Engineer: What surface of the target does this binder cover?

Analyst: The target is the transcriptional regulatory protein LiaR from Stappiaceae, possibly just one domain of it. The binder covers an exposed strand, the helices around it and an arginine-rich stretch farther along the chain. Every structure and binding effect here comes from computation, not measurement.

Engineer: The target sequence is MTSVNYENKGSIYYIGASEKFPKELEGVIDREIEDGRFIRITQKIDLYRSERRGEFSKRLFLIDEGFSAERKEAIACLRKNFPEANLCMLINDDLSFPSIISDYFQEGLIKSVLPMNLRIDLWLGAIRLMLNGGHYLPADAIKYMGMERPYGAAPAMHQRRHRSRTRNRFGKLTKRETEVLCLISEGYQNKNIAEKLSLSEHTIKLHIHHIISKLGVSNRTEAAAIYIQTEQRPPNLEA

The starting design, a 75-residue minibinder, is MSRSARLLTLTVRVLKDADGRYHLFYSSPDMDRITMAQLARMLQSAHRLAEALGIDPGDVQVFDATVPEDDRRRR

Is R3A/A46E tolerated without loss of affinity?

Analyst: Yes, and predicted affinity even improves, so this mutant becomes the incumbent, the best design so far. Binder position 3, in a loop, has no steady target contact either way. In the helix, Ala46 grazes target Met157, while Glu46 finds no lasting partner. The pose shifts: binder Gln44 gains a hydrogen bond to the backbone of target Ile142, and binder Arg13 no longer sits near the like-charged target Arg160, though Thr11 and Leu15 of the binder lose contacts. The shift may explain the gain, but neither swap can be credited alone.

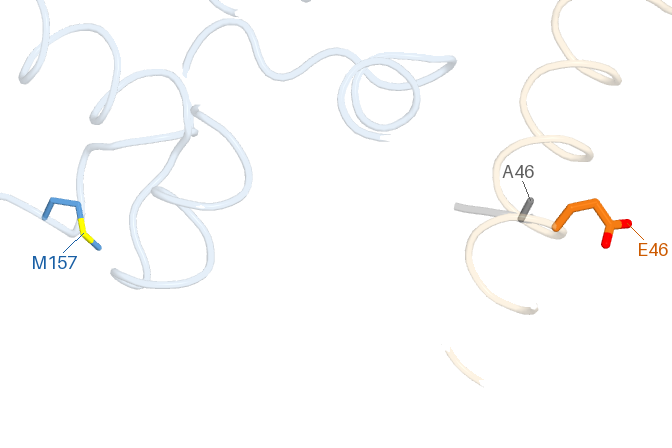
A46E near target Met157, with the old side chain gray, the new one orange and target residues blue. The close-ups each come from a single predicted structure, whose polar contacts are dashed; some don't hold up in repeat predictions, and the text doesn't count them.

Engineer: Should G54A be avoided?

Analyst: Yes, predicted binding drops. Neither residue at this binder loop position touches the target steadily, so contacts don't explain it. The loop may need a backbone shape that glycine adopts more easily.

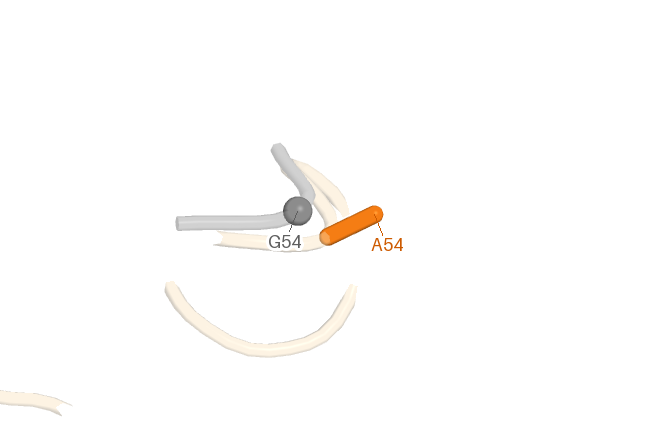
G54A in an overlay, with no target residue close enough to draw.

Engineer: Does the binder bind the target better with F25W?

Analyst: No, it is predicted to bind far worse. Phe25, on the binder's second strand, nestles against target Leu122, Ala126, Leu129 and Tyr136. With tryptophan, no reliable bound arrangement emerges. That hydrophobic pocket probably fits a phenyl ring too closely to accept a double ring.

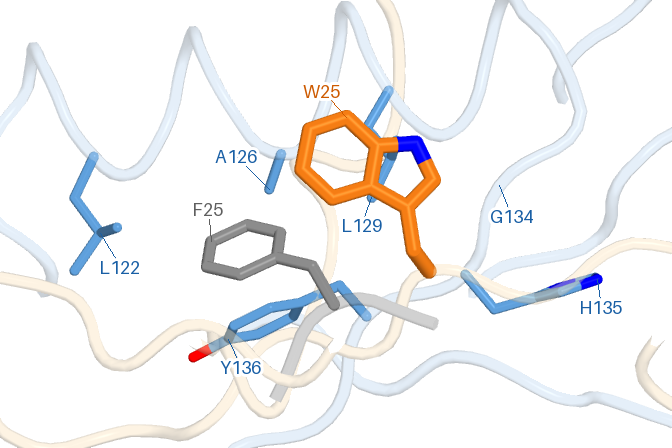
F25W overlaid beside target Leu122, Ala126, Leu129 and Tyr136.

Engineer: Does the M36F/L43K mutant bind less well than the incumbent?

Analyst: Yes, far less well in the prediction. In the binder's helix, Met36 rests on target Phe105 and Gly108, and Leu43 on target Met145. The mutant cannot be placed with confidence. A rigid ring could crowd the first site, or a charge could be unwelcome at the second.

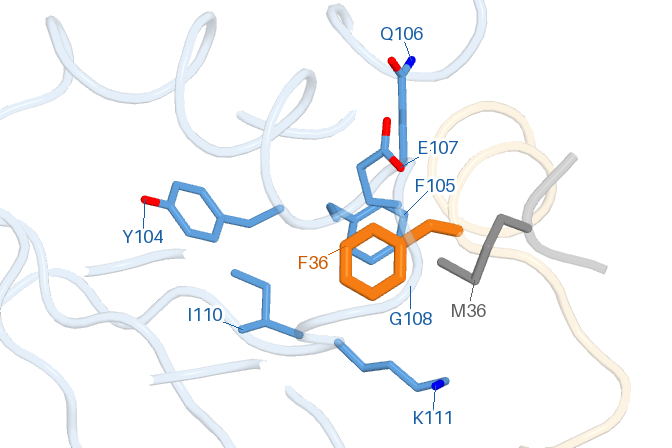
M36F overlaid near target Phe105, Gly108 and their neighbours.

Engineer: Identify the impact of L43A/Q44N on binding strength.

Analyst: Computed binding strength decreases sharply. Binder Ala43 gives up leucine's contact with target Met145 and only brushes Ile142. Binder Asn44 still leans on target Ile142 but lacks glutamine's hydrogen bonds to the backbone of Ile142 and Met145. The pose shifts, bringing binder His47 against target Ile142. Both new side chains may be too short.

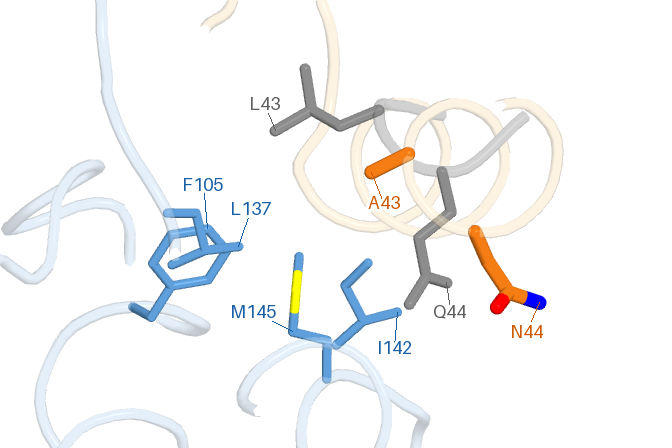
L43A/Q44N with target Phe105, Leu137, Ile142 and Met145.

Engineer: Is Q44L tolerated without loss of affinity?

Analyst: No, the model has it losing affinity. Binder Leu44 keeps the packing on target Ile142, but has no amide to bond with the target's backbone. The pose moves, and a new contact between binder Met36 and target Gln106 does not make up the loss. This suggests that glutamine's hydrogen bonds matter beyond its bulk.

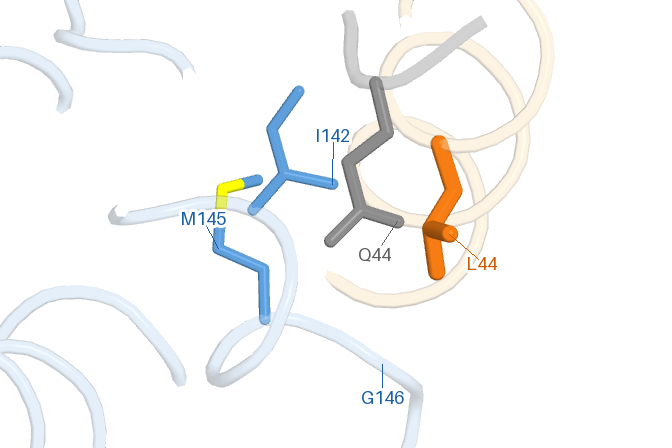
Q44L with target Ile142, Met145 and Gly146.

Engineer: Should F25S/L43N be avoided?

Analyst: Yes, expected binding drops steeply, and the model settles on no dependable complex. Serine would leave the target's pocket around Leu122 and Leu129 largely empty, while asparagine puts a polar group where binder Leu43 meets target Met145. Either loss of hydrophobic packing could be responsible.

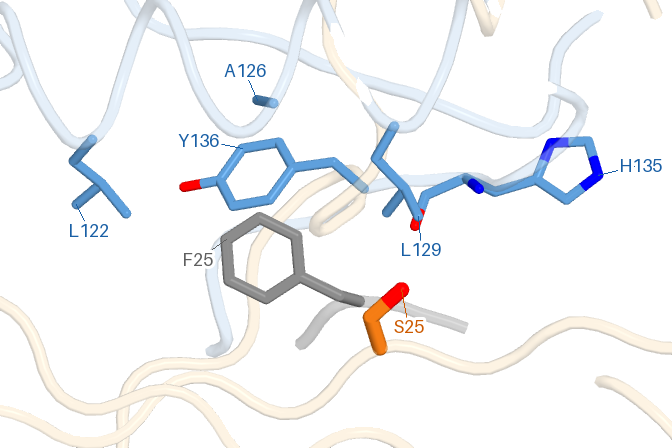
F25S overlaid beside target Leu122, Ala126, Leu129 and Tyr136.

Engineer: Does the binder do better with L15N?

Analyst: No, the prediction is far worse. Leu15, on the binder's first strand, lies against target Leu122, which also borders binder Phe25. With asparagine the binding mode becomes uncertain. Leucine may help seal that hydrophobic patch from water, or support the binder's own sheet.

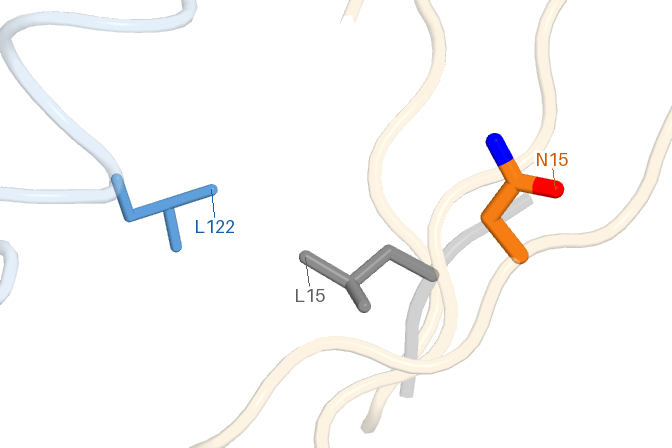
L15N overlaid next to target Leu122.

Engineer: Does the M31D mutant bind less well than the incumbent?

Analyst: Yes, it is modelled to bind less well. Met31, in a binder loop, packs against target Lys111. Aspartate forms a salt bridge with that lysine and a hydrogen bond to target His135, yet still loses. These polar contacts may not repay the cost of stripping water from a carboxylate and giving up methionine's packing.

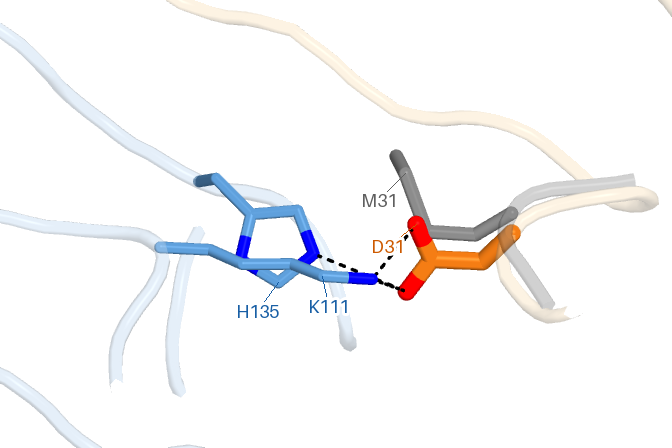
M31D with target Lys111 and His135.

Engineer: What is the impact of Y26L/Q44F on binding strength?

Analyst: Predicted strength decreases greatly, with no trustworthy placement of the binder. Binder Tyr26 pairs backbone to backbone with target His135, packs on His135 and Leu137, and hydrogen-bonds to the backbone of target Lys111. Leucine lacks its ring and hydroxyl, and phenylalanine cannot supply the hydrogen bonds of binder Gln44. This pair doesn't separate those effects.

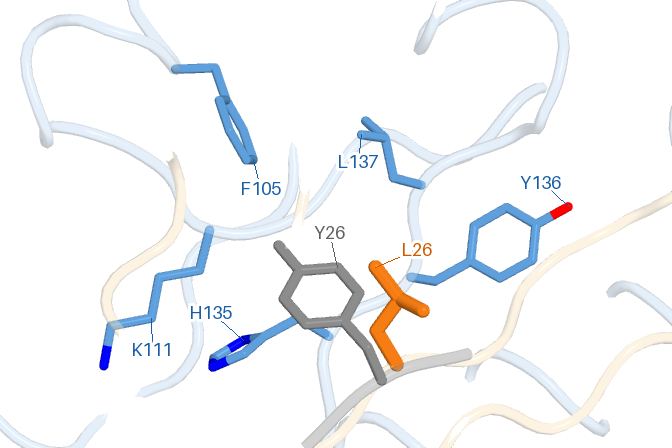
Y26L with target Phe105, Lys111, His135, Tyr136 and Leu137.

Engineer: Is R21Q/L24S tolerated without loss of affinity?

Analyst: No, computed affinity falls. On the binder's second strand, Arg21 only skims target Asp140, and glutamine makes no steady contact. Binder Ser24 keeps the backbone pairing with target Leu137 but loses leucine's packing on Ala139 and Ile142. Elsewhere, binder Tyr26 gains contact with target Lys111, and binder His47 with target Ile142. The lost packing is the likelier cause, though it isn't isolated.

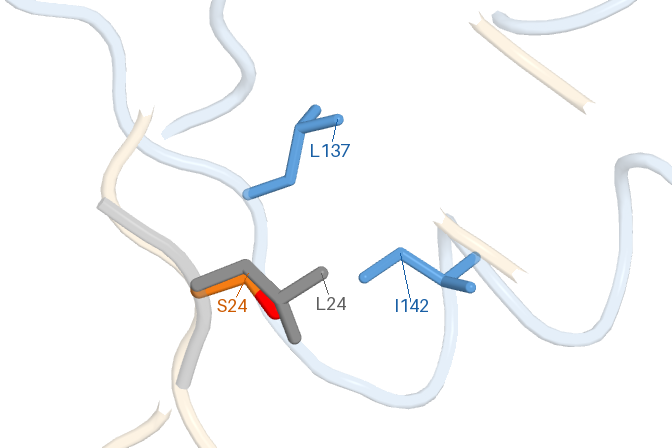
L24S in an overlay with target Leu137 and Ile142.

Engineer: Should Y26K/A40E be avoided?

Analyst: Yes, predicted binding drops heavily, and no convincing complex forms. Lysine replaces the ring of binder Tyr26 with a positive charge near target Lys111. Glutamate puts a larger, charged group where Ala40, in the binder's helix, sits against target Met145. Either could disrupt the fit.

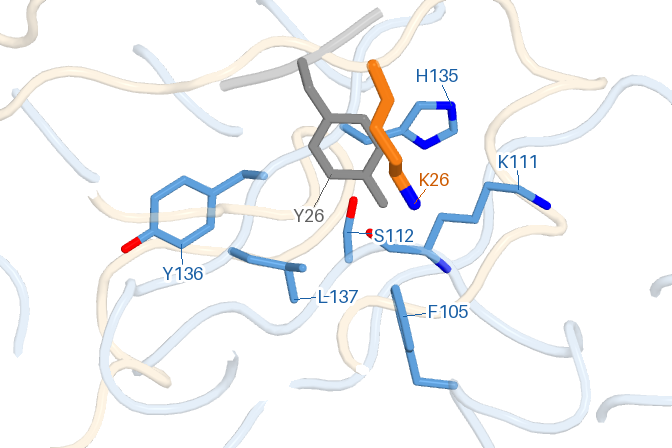
Y26K overlaid near target Lys111, His135 and Leu137.

Engineer: Does the binder bind better with L39K?

Analyst: No, it is expected to bind far worse. Leu39, in the binder's helix, packs against target Phe105, and the lysine mutant has no well-defined docking position. Burying a charge on this hydrophobic surface is probably costly, and nearby target Lys111 may repel it.

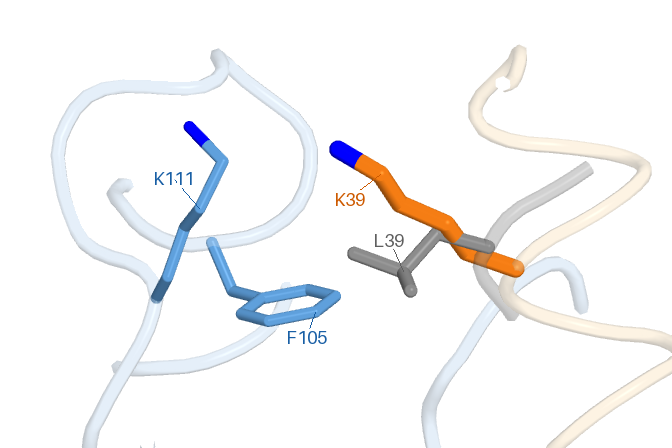
L39K overlaid near target Phe105 and Lys111.

Engineer: Does L39P/A40I bind less well than the incumbent?

Analyst: Yes, much less well by prediction, and its position on the target is unresolved. Proline removes the leucine that meets target Phe105 and tends to break helices. Isoleucine adds branched bulk where binder Ala40 meets target Met145. Their separate contributions are unknown.

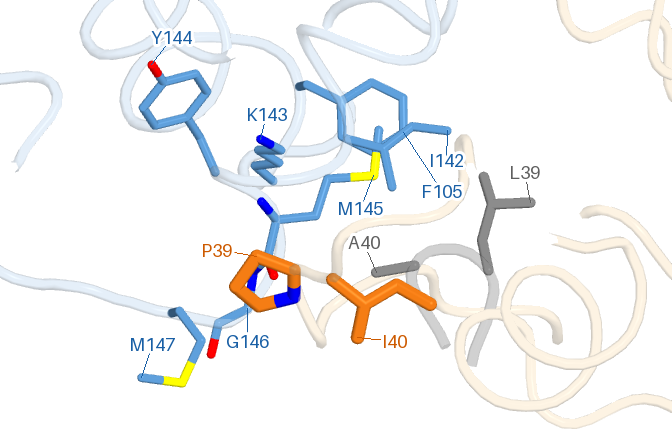
L39P/A40I overlaid near target Phe105, Ile142 and Met145.

Engineer: Identify the impact of Y26L alone.

Analyst: Modelled binding strength decreases sharply, again without a credible bound pose. So this swap is damaging even with binder Gln44 intact. Leucine could still offer backbone pairing, which suggests that the site needs tyrosine's side chain: its ring against target His135 and Leu137, its hydroxyl toward target Lys111, or both.

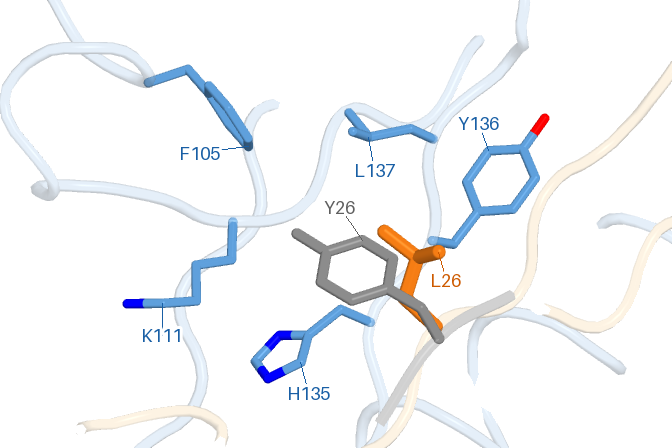
Y26L overlaid near target Lys111, His135 and Leu137.

Engineer: Is Q61L tolerated without loss of affinity?

Analyst: Yes, and predicted affinity improves, making this the incumbent, with R3A/A46E retained. Gln61, on the binder's third strand, has no steady partner in the previous incumbent, and leucine only lightly touches target Arg163, Ser164 and Arg165. That hardly explains the gain. However, the pose shifts, and binder Glu46 now forms a salt bridge with target Arg161. Leucine may act indirectly by favoring this arrangement.

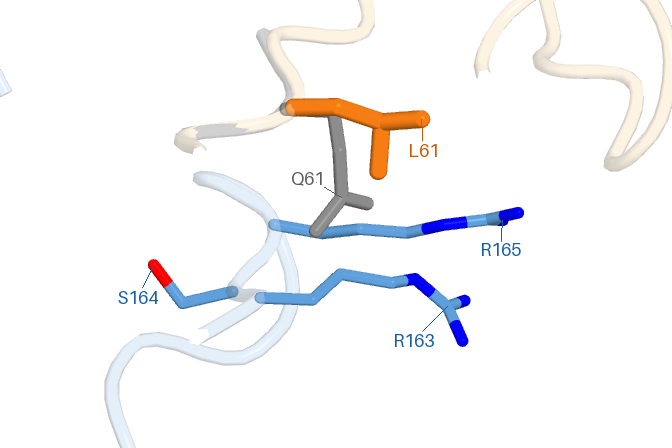
Q61L in an overlay with target Arg163, Ser164 and Arg165.

Engineer: Should L49Q/L53N be avoided?

Analyst: Not necessarily; it's about neutral in the prediction, and the incumbent stays. In the binder's helix, Leu49 lies against target Arg161 and Leu53 just reaches target Arg163. Both polar replacements lose those contacts. Packing against these flexible arginines apparently contributes little.

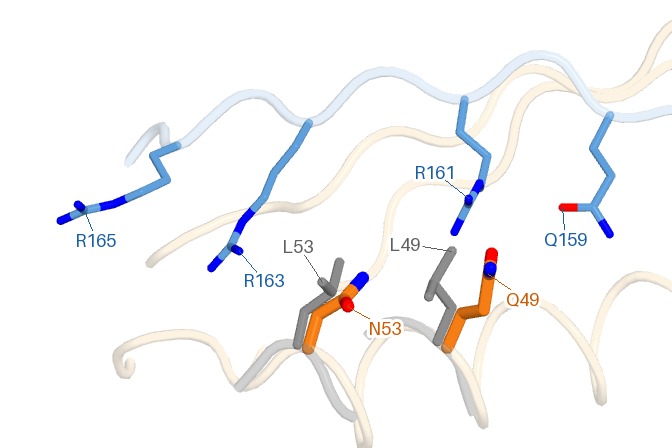
L49Q/L53N with target Gln159, Arg161, Arg163 and Arg165.

Engineer: Does the binder bind better with L43Y/E46N?

Analyst: No, computed binding is far worse. Binder Leu43 sits lightly among target Phe105, Leu137, Ile142 and Met145, whereas tyrosine presses on Ala139 and Ile142 in a different pose. Binder Asn46 loses the salt bridge to target Arg161. The larger ring may displace the helix, and the lost charge may also matter.

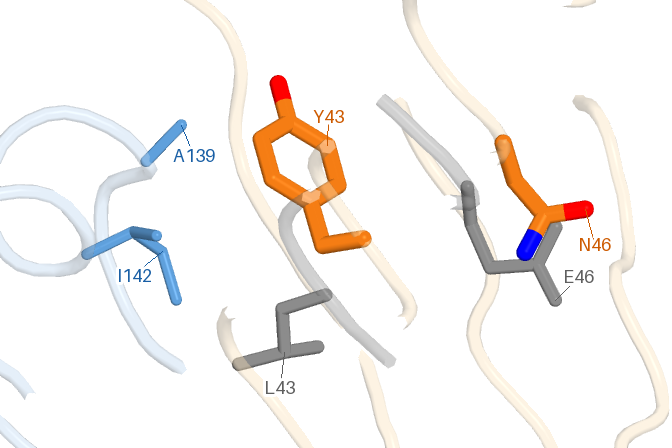
L43Y/E46N in an overlay with target Ala139 and Ile142.

Engineer: Which design is best overall?

Analyst: The one carrying R3A/A46E/Q61L. It is predicted to bind far better than the start, with a confidently modelled interface.

Its sequence is MSASARLLTLTVRVLKDADGRYHLFYSSPDMDRITMAQLARMLQSEHRLAEALGIDPGDVLVFDATVPEDDRRRR

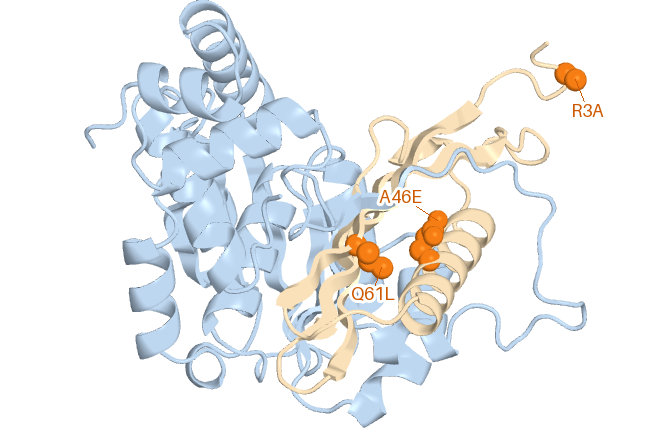
The final complex, with the target pale blue, the binder pale orange and side chains that differ from the start as orange spheres.

Engineer: What does this target want from a binder?

Analyst: The predictions favor a strand, binder residues 22 to 26, paired with the target's backbone from His135 to Ala139. Single swaps support phenylalanine at 25 for the pocket by target Leu122, leucine at 15 beside it, and tyrosine at 26. They also favor binder Leu39 against target Phe105, Gln44 bonding to the target's backbone, Met31 against target Lys111, and glycine at 54.

Combined swaps suggest, less firmly, keeping binder Leu24, Met36, Ala40 and Leu43. Toward the target's arginine-rich stretch, the favored design has Glu46 and Leu61, while binder positions 49 and 53 accept polar residues.

The predictions argue against putting charged or small polar groups on the central hydrophobic contacts, enlarging the ring at 25, or replacing the amide at 44 with a hydrophobic side chain. Even a new salt bridge, as at 31, may be worth less than the packing it replaces.